# Fitting a nanobody to an acidic, aromatic face of a pentapeptide repeat protein

How do you grip a surface that mixes carboxylates with exposed tyrosines and methionines? Charged groups need partners to repay the water they lose, while greasy ones need close packing. That is the problem posed by this cyanobacterial pentapeptide repeat protein. Every structure and binding outcome here is computed, and nothing is measured.

Target: MSETAEDALSNPTITDPAELLQRHAAGEREFMGVDLSGADLQKVNLRGAELSYAELGMADLGGADLRGVDFSYANLNGANLAQADLRGAILMGTNLQSANLSQALLENADYDDSTRFPHDFDPIAAGMKPLATDLPS

Starting nanobody: QVQLQESGGGLVQAGGSLRLSCAASGTTSSIRHMGWYRQAPGKERELVAGINKYGYTAYADSVKSRFTISRDNAKNTVYLQMNSLKPEDTAVYYCAAFASSEGRYLYWGQGTQVTVSS

Modelled complex:
């Protein structure tokens, strides 16, 4: 009994970084829900990837090109994002607790009230934009 | 241009169940994610659960295994089935929809009160 909602979506779970990168280089962008926890993804190009709901806890994304990536509801707890390029990324509901954001480029990356940042991180100082909304605070 | 209408809140005893509904209308083809958030008095609003049209879900740790989010794509409606309710679940529950057709925007419903008595 191994049928799941992910099986119904015809998208097997990618667990090999090389497979992810090969498919991205071939023009695929839909990588929702992949489990690459702990993966070595240093300096990779994942620009524009749809990585919403992905499990990337403790992954090493240092120096990666992540411009325009959708990380909505993704788990990046404890991930290394040092020097990653996250400009224009979507970080709505993203778990970045304990993540290393040293020298990451975050200009125009979006966040909302549910985004969980590392201790002492200031998203406004990093040039991030709160998502536009119809709900006054 | 998205409007969200919640329903299903109310008063329930601890251990009970409620089902919340949120119907989206307007430019619903632009919606990428829908979700439920809650805010108890004196606390910050927090994510409860999120879902997209492909059925991927995320849950807050405090509600895992007790709450289930689901979506009827034909009706642009999301549901939150809340089982084994605790007094700590008492809050105003808000539906939200994230859309990105003309820029990124987060739409909110008006909220529905859930009160769990012991």
């Amino acid at each position: 009994m191994s049928e799941t909602a992910e099986d119904a979506l015809s998208n097997p779970t990618i667990t090999d970084p090389a497979e992810l990168l090969q498919r991205h280089a071939a023009g695929e962008r839909e990588f929702m829900g992949v489990d690459l926890s702990g993966a070595d993804l240093q300096k990779v190009n994942l620009r524009g990837a749809e990585l919403s709901y992905a499990e990337l806890g403790m992954a090493d994304l240092g120096g990666a090109d992540l411009r325009g990536v959708d990380f909505s509801y993704a788990n990046l707890n404890g991930a290394n994002l040092a020097q990653a390029d996250l400009r224009g990324a979507i970080l709505m509901g993203t778990n970045l607790q304990s993540a290393n954001l040293s020298q990451a480029l975050l200009e125009n990356a979006d966040y909302d009230d549910s985004t969980r940042f590392p201790h002492d991180f200031d998203p406004i100082a990093a040039g991030m934009k709160p998502l536009a909304t119809d709900l006054p605070s | 241009q998205v409007q969200l209408q919640e329903s299903g809140g109310g008063l329930v005893q601890a251990g009970g169940s409620l089902r919340l509904s949120c119907a989206a209308s307007g430019t619903t083809s632009s919606i990428r994610h829908m979700g439920w958030y809650r805010q108890a008095p004196g606390k910050e609003r927090e994510l409860v659960a999120g879902i997209n049209k492909y059925g991927y879900t995320a849950y807050a740790d405090s509600v895992k295994s007790r709450f289930t989010i689901s979506r009827d794509n034909a009706k642009n409606t999301v549901y939150l089935q809340m089982n084994s309710l605790k007094p700590e679940d008492t809050a105003v529950y808000y539906c939200a929809a994230f859309a990105s057709s003309e820029g990124r925007y987060l739409y909110w419903g008006q909220g529905t009160q859930v009160t769990v008595s012991s």

Numbering runs sequentially along each chain, without an antibody scheme. Residues belong to the nanobody unless marked as the target's. Each candidate is built on, and compared with, the best so far: the working design.

## 1. N52L

N52 in CDR2 lies against target Y53, with a backbone hydrogen bond to it. Placed in the working design, N52L shifts predicted binding sharply for the worse. No reliable pose emerges. Leucine is similar in size but branched and nonpolar, which may suit this spot poorly.

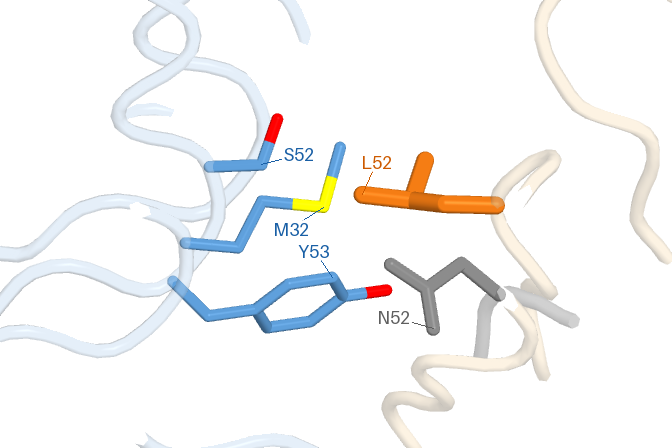
N52L near target M32 and Y53, with the old side chain gray, the new one orange and target residues blue. Throughout, dashed lines are the polar contacts of just the one model drawn; the description keeps to bonds found in a majority of the models.

## 2. Y56L/F98M/Y105G

Y56 in CDR2 covers target L9, M32, G33 and Y53. In CDR3, F98 contacts target I90, M92 and L131, and Y105 follows target A132 to D134. Honestly, this mutant looks like a big step backward in the model. Its placement is uncertain. Removing three rings plausibly costs too much packing, though no single mutation can be blamed.

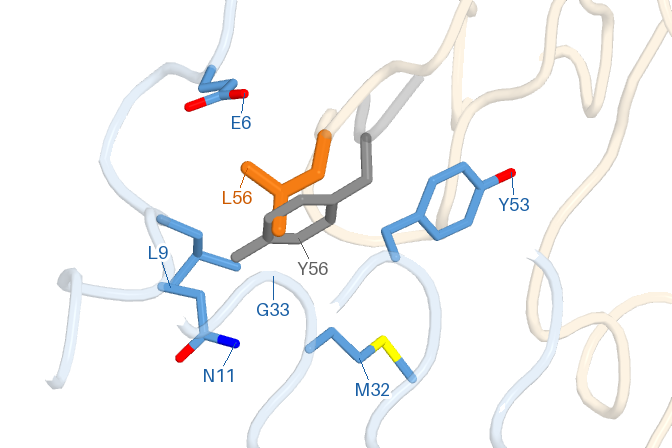
Y56L beside target L9, M32, G33 and Y53.

## 3. F98L

F98 rests on the hydrophobic trio of target I90, M92 and L131. The predicted affinity with F98L trails that of the working design. Leucine keeps target M92 and L131 but loses I90, while H33 gains a hydrogen bond to target D70. The smaller side chain probably leaves the patch underfilled.

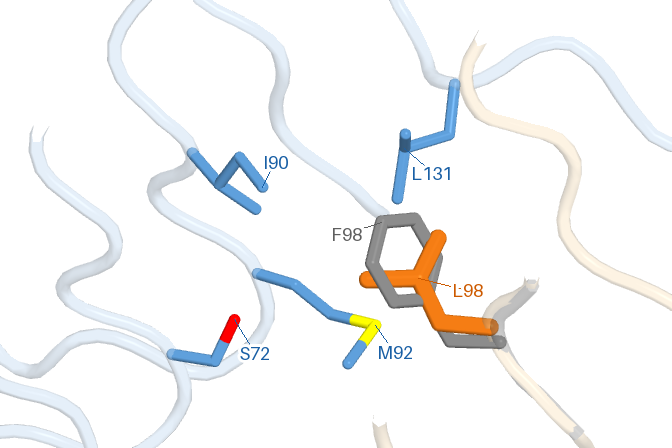
F98L among target I90, M92 and L131.

## 4. A58R

A58 in CDR2 sits against target Y53 and Y73. The prediction classifies A58R as strongly affinity-enhancing. Arginine retains both contacts, hydrogen-bonds to both tyrosines' backbones and forms a salt bridge with target E55. Its long stem and charged tip seem to serve both kinds of chemistry here. A58R joins the working design.

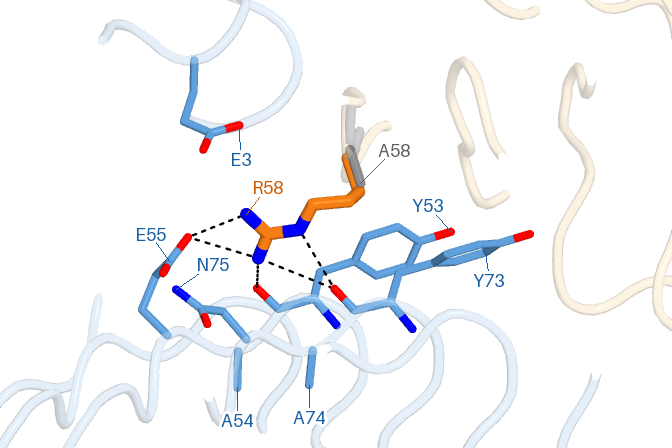
A58R with target Y53, E55 and Y73.

## 5. G55E/Y56I/L106V

G55 in CDR2 has no lasting contact, Y56 hydrogen-bonds to the backbone of target M32, and L106 in CDR3 pairs backbones with target A132 and D134. Together these mutations probably impair binding badly, going by the model. No convincing pose results. Two beta-branched replacements and a lost glycine could strain the loops.

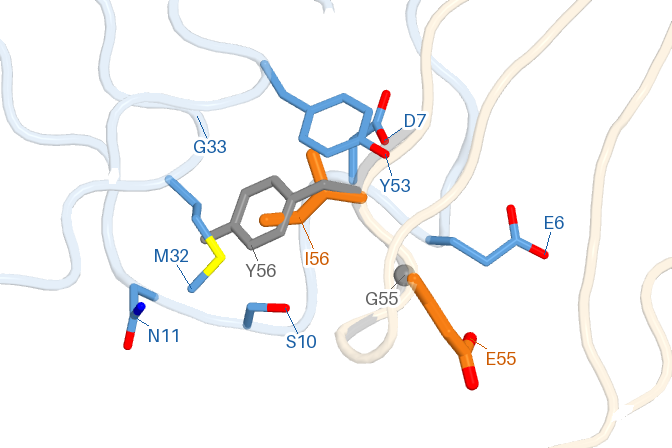
Y56I and G55E overlaid on the earlier pose, near target N11, M32 and Y53.

## 6. R32T/R58S/Y59K

R32 in CDR1 bridges to target E50 and D70, R58 bridges to target E55, and Y59 in CDR2 holds no steady contact. This candidate is worth a look because it severely weakens predicted binding. The model cannot place it confidently. Short hydroxyl side chains presumably cannot replace two arginines reaching for carboxylates.

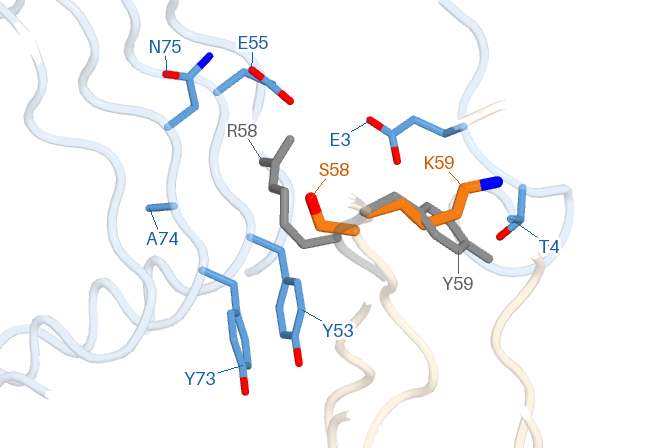
R58S and Y59K overlaid on the earlier pose, near target Y53, E55 and Y73.

## 7. N52Y/R58M/Y59H

N52 and R58 both contact target Y53, while Y59 has no regular partner. In the working design, this trio shifts computed binding very unfavorably. The pose is unresolved. Methionine lacks arginine's charge and tyrosine may crowd position 52, but the effects cannot be separated.

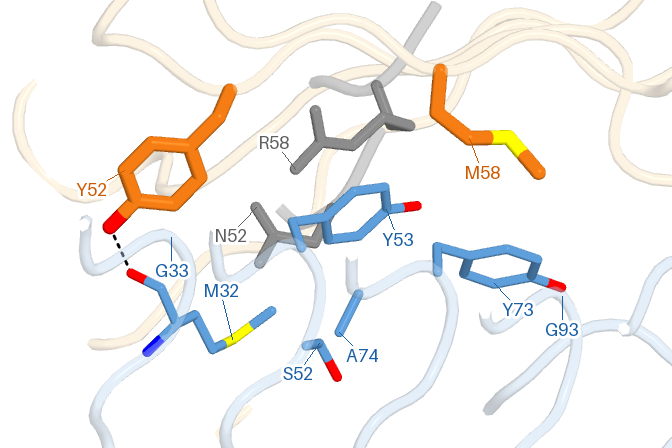
R58M and N52Y around target M32, Y53 and Y73.

## 8. Y54W/R58M/Y107A

Y54 in CDR2 leans on target M32, R58 pairs with target E55, and Y107 in CDR3 grazes target D134. Frankly, the prediction looks like a major setback. There is no trustworthy pose. R58M again removes a salt bridge, although either aromatic mutation could contribute.

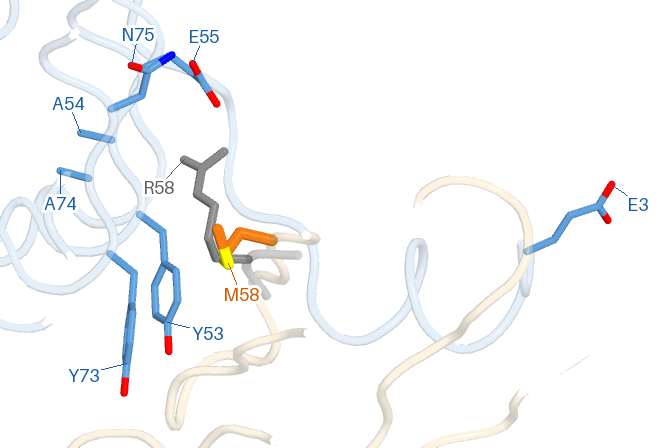
R58M facing target Y53, E55 and Y73.

## 9. N52K/G55I/T57E

Within CDR2, N52 contacts target Y53, T57 brushes it, and G55 has no stable partner. This mutant's modelled affinity falls far below the working design's. K52 now contacts target M32 and E50, I55 skims target A8, and E57 finds nothing lasting. Both K52 and H33 lack the earlier contacts with target Y53, and Y54 leaves target M32. The new salt bridge to target E50 apparently cannot repay those losses.

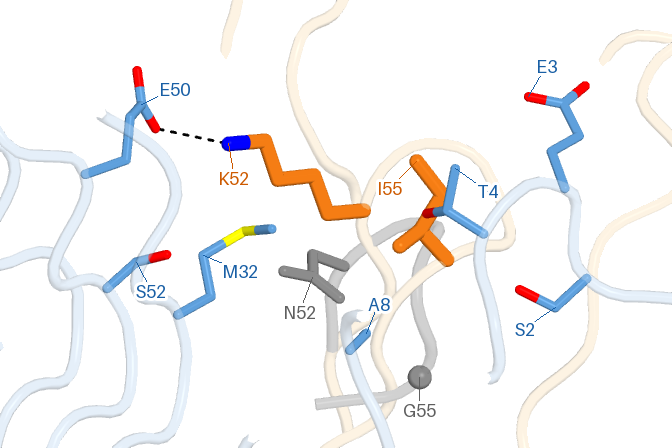
N52K and G55I near target A8, M32 and E50.

## 10. H33R/I51V/R58K

H33 in CDR1 hydrogen-bonds to target Y53 and D70 and contacts target S72, Y73 and M92. I51 in CDR2 has a backbone hydrogen bond with target Y53, and R58 reaches target E55. The computed classification is strongly affinity-reducing.

The pose moves: R33 bridges to target D70, V51 grazes target M32, and K58 lies on target M32 and Y53 without a salt bridge. Framework Y37 trades target Y73 for Y53, and R32 loses both its bridges. Positive charge seems to need the right geometry.

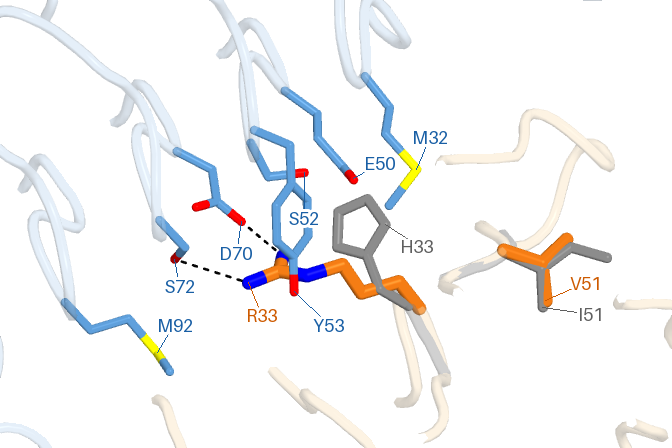
H33R and I51V near target Y53, D70 and S72, with the old binder overlaid on the new pose.

## 11. R32H

R32 spans target E50 and D70. By the prediction, R32H probably does heavy damage to binding. Histidine makes no persistent contact, though Y37 gains a hydrogen bond to target D112. Being shorter and mostly uncharged, histidine is likely a poor partner for these acids.

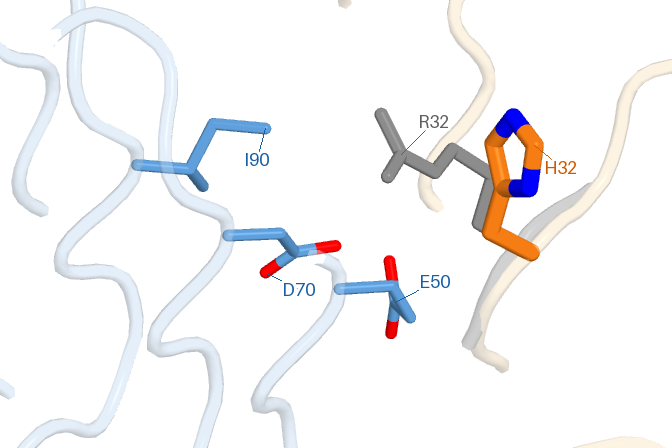
R32H opposite target E50 and D70.

## 12. R32M/T57R/Y59L

R32 pairs with the same two acids, T57 brushes target Y53, and Y59 has no steady contact. This one merits a look because it lowers expected binding. M32 only skims target E50 and D70, while R57 and L59 add no contacts. The missing salt bridges are the likeliest cause.

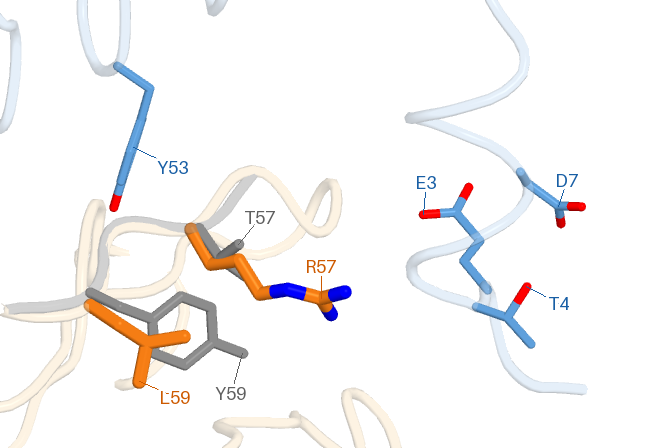
T57R and Y59L near target D7 and Y53.

## 13. Y107N

Y107 makes only glancing contact with target D134. Putting Y107N in the working design shifts modelled binding steeply downward. Asparagine loses that contact, Y105 lets go of target T133, and R104 loses its hydrogen bond to the backbone of target A89. The ring may brace CDR3, since its direct contact hardly explains the drop.

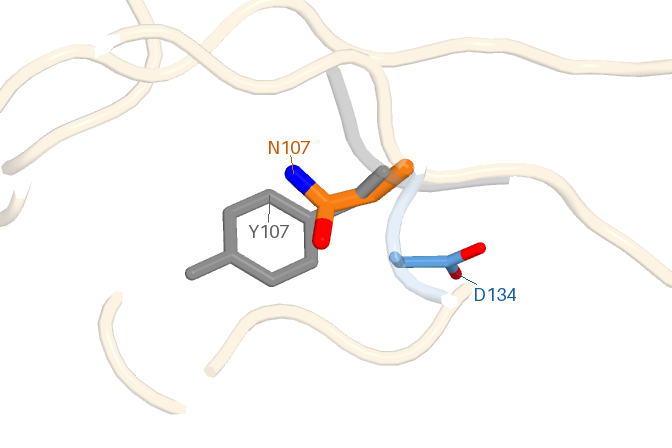
Y107N beside target D134.

## 14. Y56L/R104S/L106V

Y56 covers target M32, G33 and Y53. R104 in CDR3 bridges to target D110 and hydrogen-bonds to the backbone of target G88 and A89, while L106 follows target A132 to D134. Honestly, this looks like a long step backward in predicted binding. No dependable pose appears, perhaps because both loops lose anchors at once.

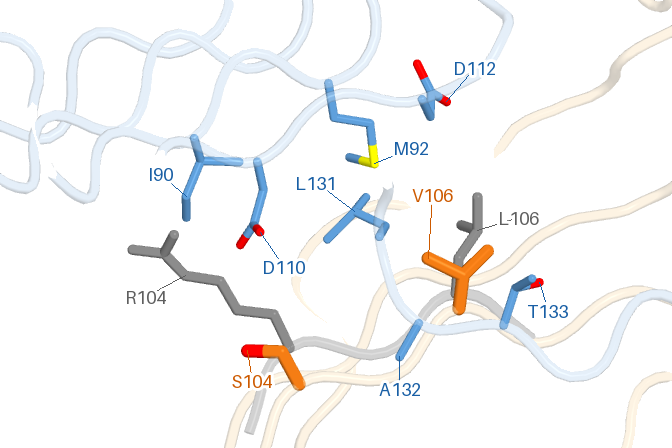
R104S and L106V overlaid on the earlier pose, near target I90, D110 and A132.

## 15. M34E/Y54H/Y105F

M34 in CDR1 has no lasting contact, Y54 rests on target M32, and Y105 packs along target A132 to D134 with hydrogen bonds to that backbone. The predicted affinity of this combination exceeds the working design's.

E34 brushes target Y73. H54 keeps target M32 and adds a backbone-to-backbone hydrogen bond with target A8. F105 preserves the packing without the hydrogen bonds, suggesting the ring matters more than the hydroxyl. Credit cannot be divided, and all three are carried forward.

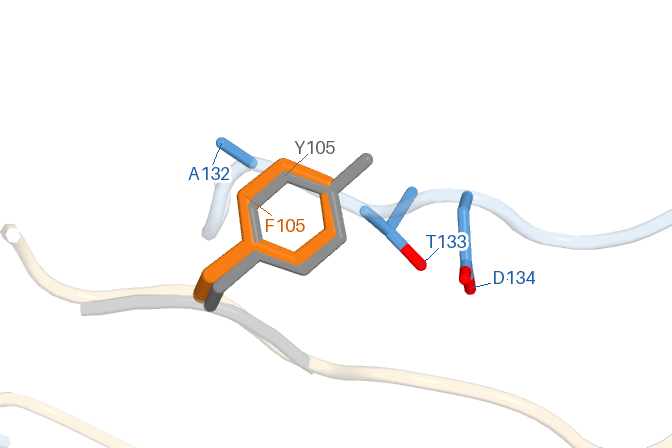
Y105F along target A132, T133 and D134.

## 16. R32K/F98L/S100I

R32 bridges to target E50 and D70, F98 covers target I90, M92 and L131, and S100 in CDR3 has no steady partner. The model classifies this mutant as affinity-enhancing.

K32 keeps the bridge to target E50 only. L98 again gives up target I90, which I100 now touches lightly. Isoleucine may compensate for the smaller leucine, which was unfavorable alone, but these contacts do not fully explain the gain. All three join the working design.

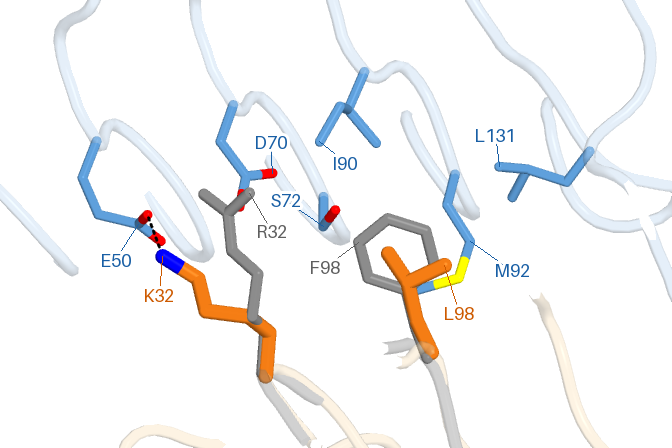
F98L and R32K near target E50, D70, M92 and L131.

## 17. E34F/Y56M/F105K

E34 grazes target Y73, Y56 covers target A8, M32, G33 and Y53, and F105 lines target A132 to D134. These mutations probably hurt binding greatly, according to the model. F34 still only grazes its neighbor, M56 keeps just target M32 and G33, and K105 makes no lasting contact. H33, R58 and L106 each lose a hydrogen bond, outweighing, it seems, new framework contacts with target D112 and L135. Flexible chains appear to be poor substitutes for these two rings.

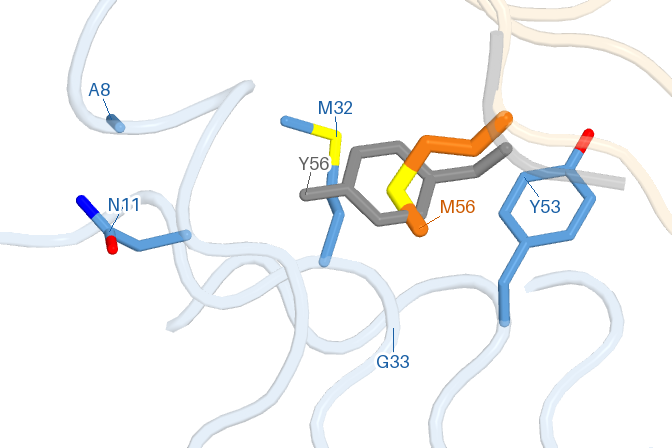
Y56M beside target A8, M32, G33 and Y53.

## What this target wants

The best design is candidate 16, carrying R32K/M34E/Y54H/A58R/F98L/S100I/Y105F. It has a confidently modelled interface and is predicted to bind far better than the start.

Final nanobody: QVQLQESGGGLVQAGGSLRLSCAASGTTSSIKHEGWYRQAPGKERELVAGINKHGYTRYADSVKSRFTISRDNAKNTVYLQMNSLKPEDTAVYYCAALAISEGRFLYWGQGTQVTVSS

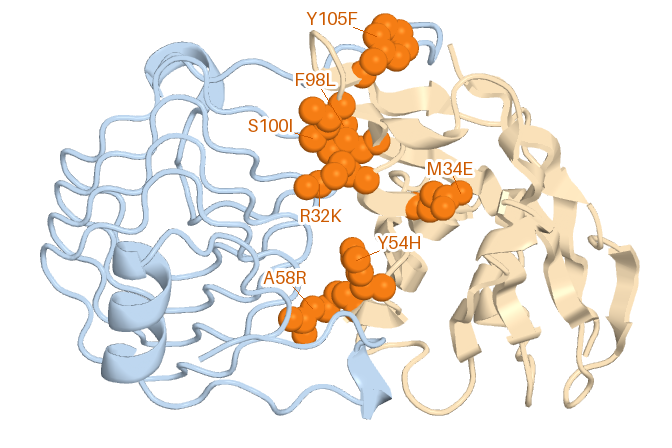
The final complex, with the target pale blue, the nanobody pale orange and side chains that differ from the start as orange spheres.

The predictions favor long positive side chains aimed at specific acids: arginine at 58 for target E55, and lysine or arginine at 32 for target E50. R104 supplies another bridge, to target D110, though it is never mutated alone.

Around target M32 and Y53, they favor keeping H33, N52 and Y56, with a modest ring at 54. Target I90, M92 and L131 suit hydrophobic cover from F98, or from L98 in a design that also has I100. Along target A132 to L135, keep a ring at 105, the backbone pairing of L106 and framework W108.

Avoid removing the charge at 32 or 58, crowding 52, or swapping the rings at 56 and 105 for nonaromatic side chains, bearing in mind that much of this evidence comes from combined mutations. Keep Y107 too: despite its faint contact, replacing it with asparagine carries a large predicted cost.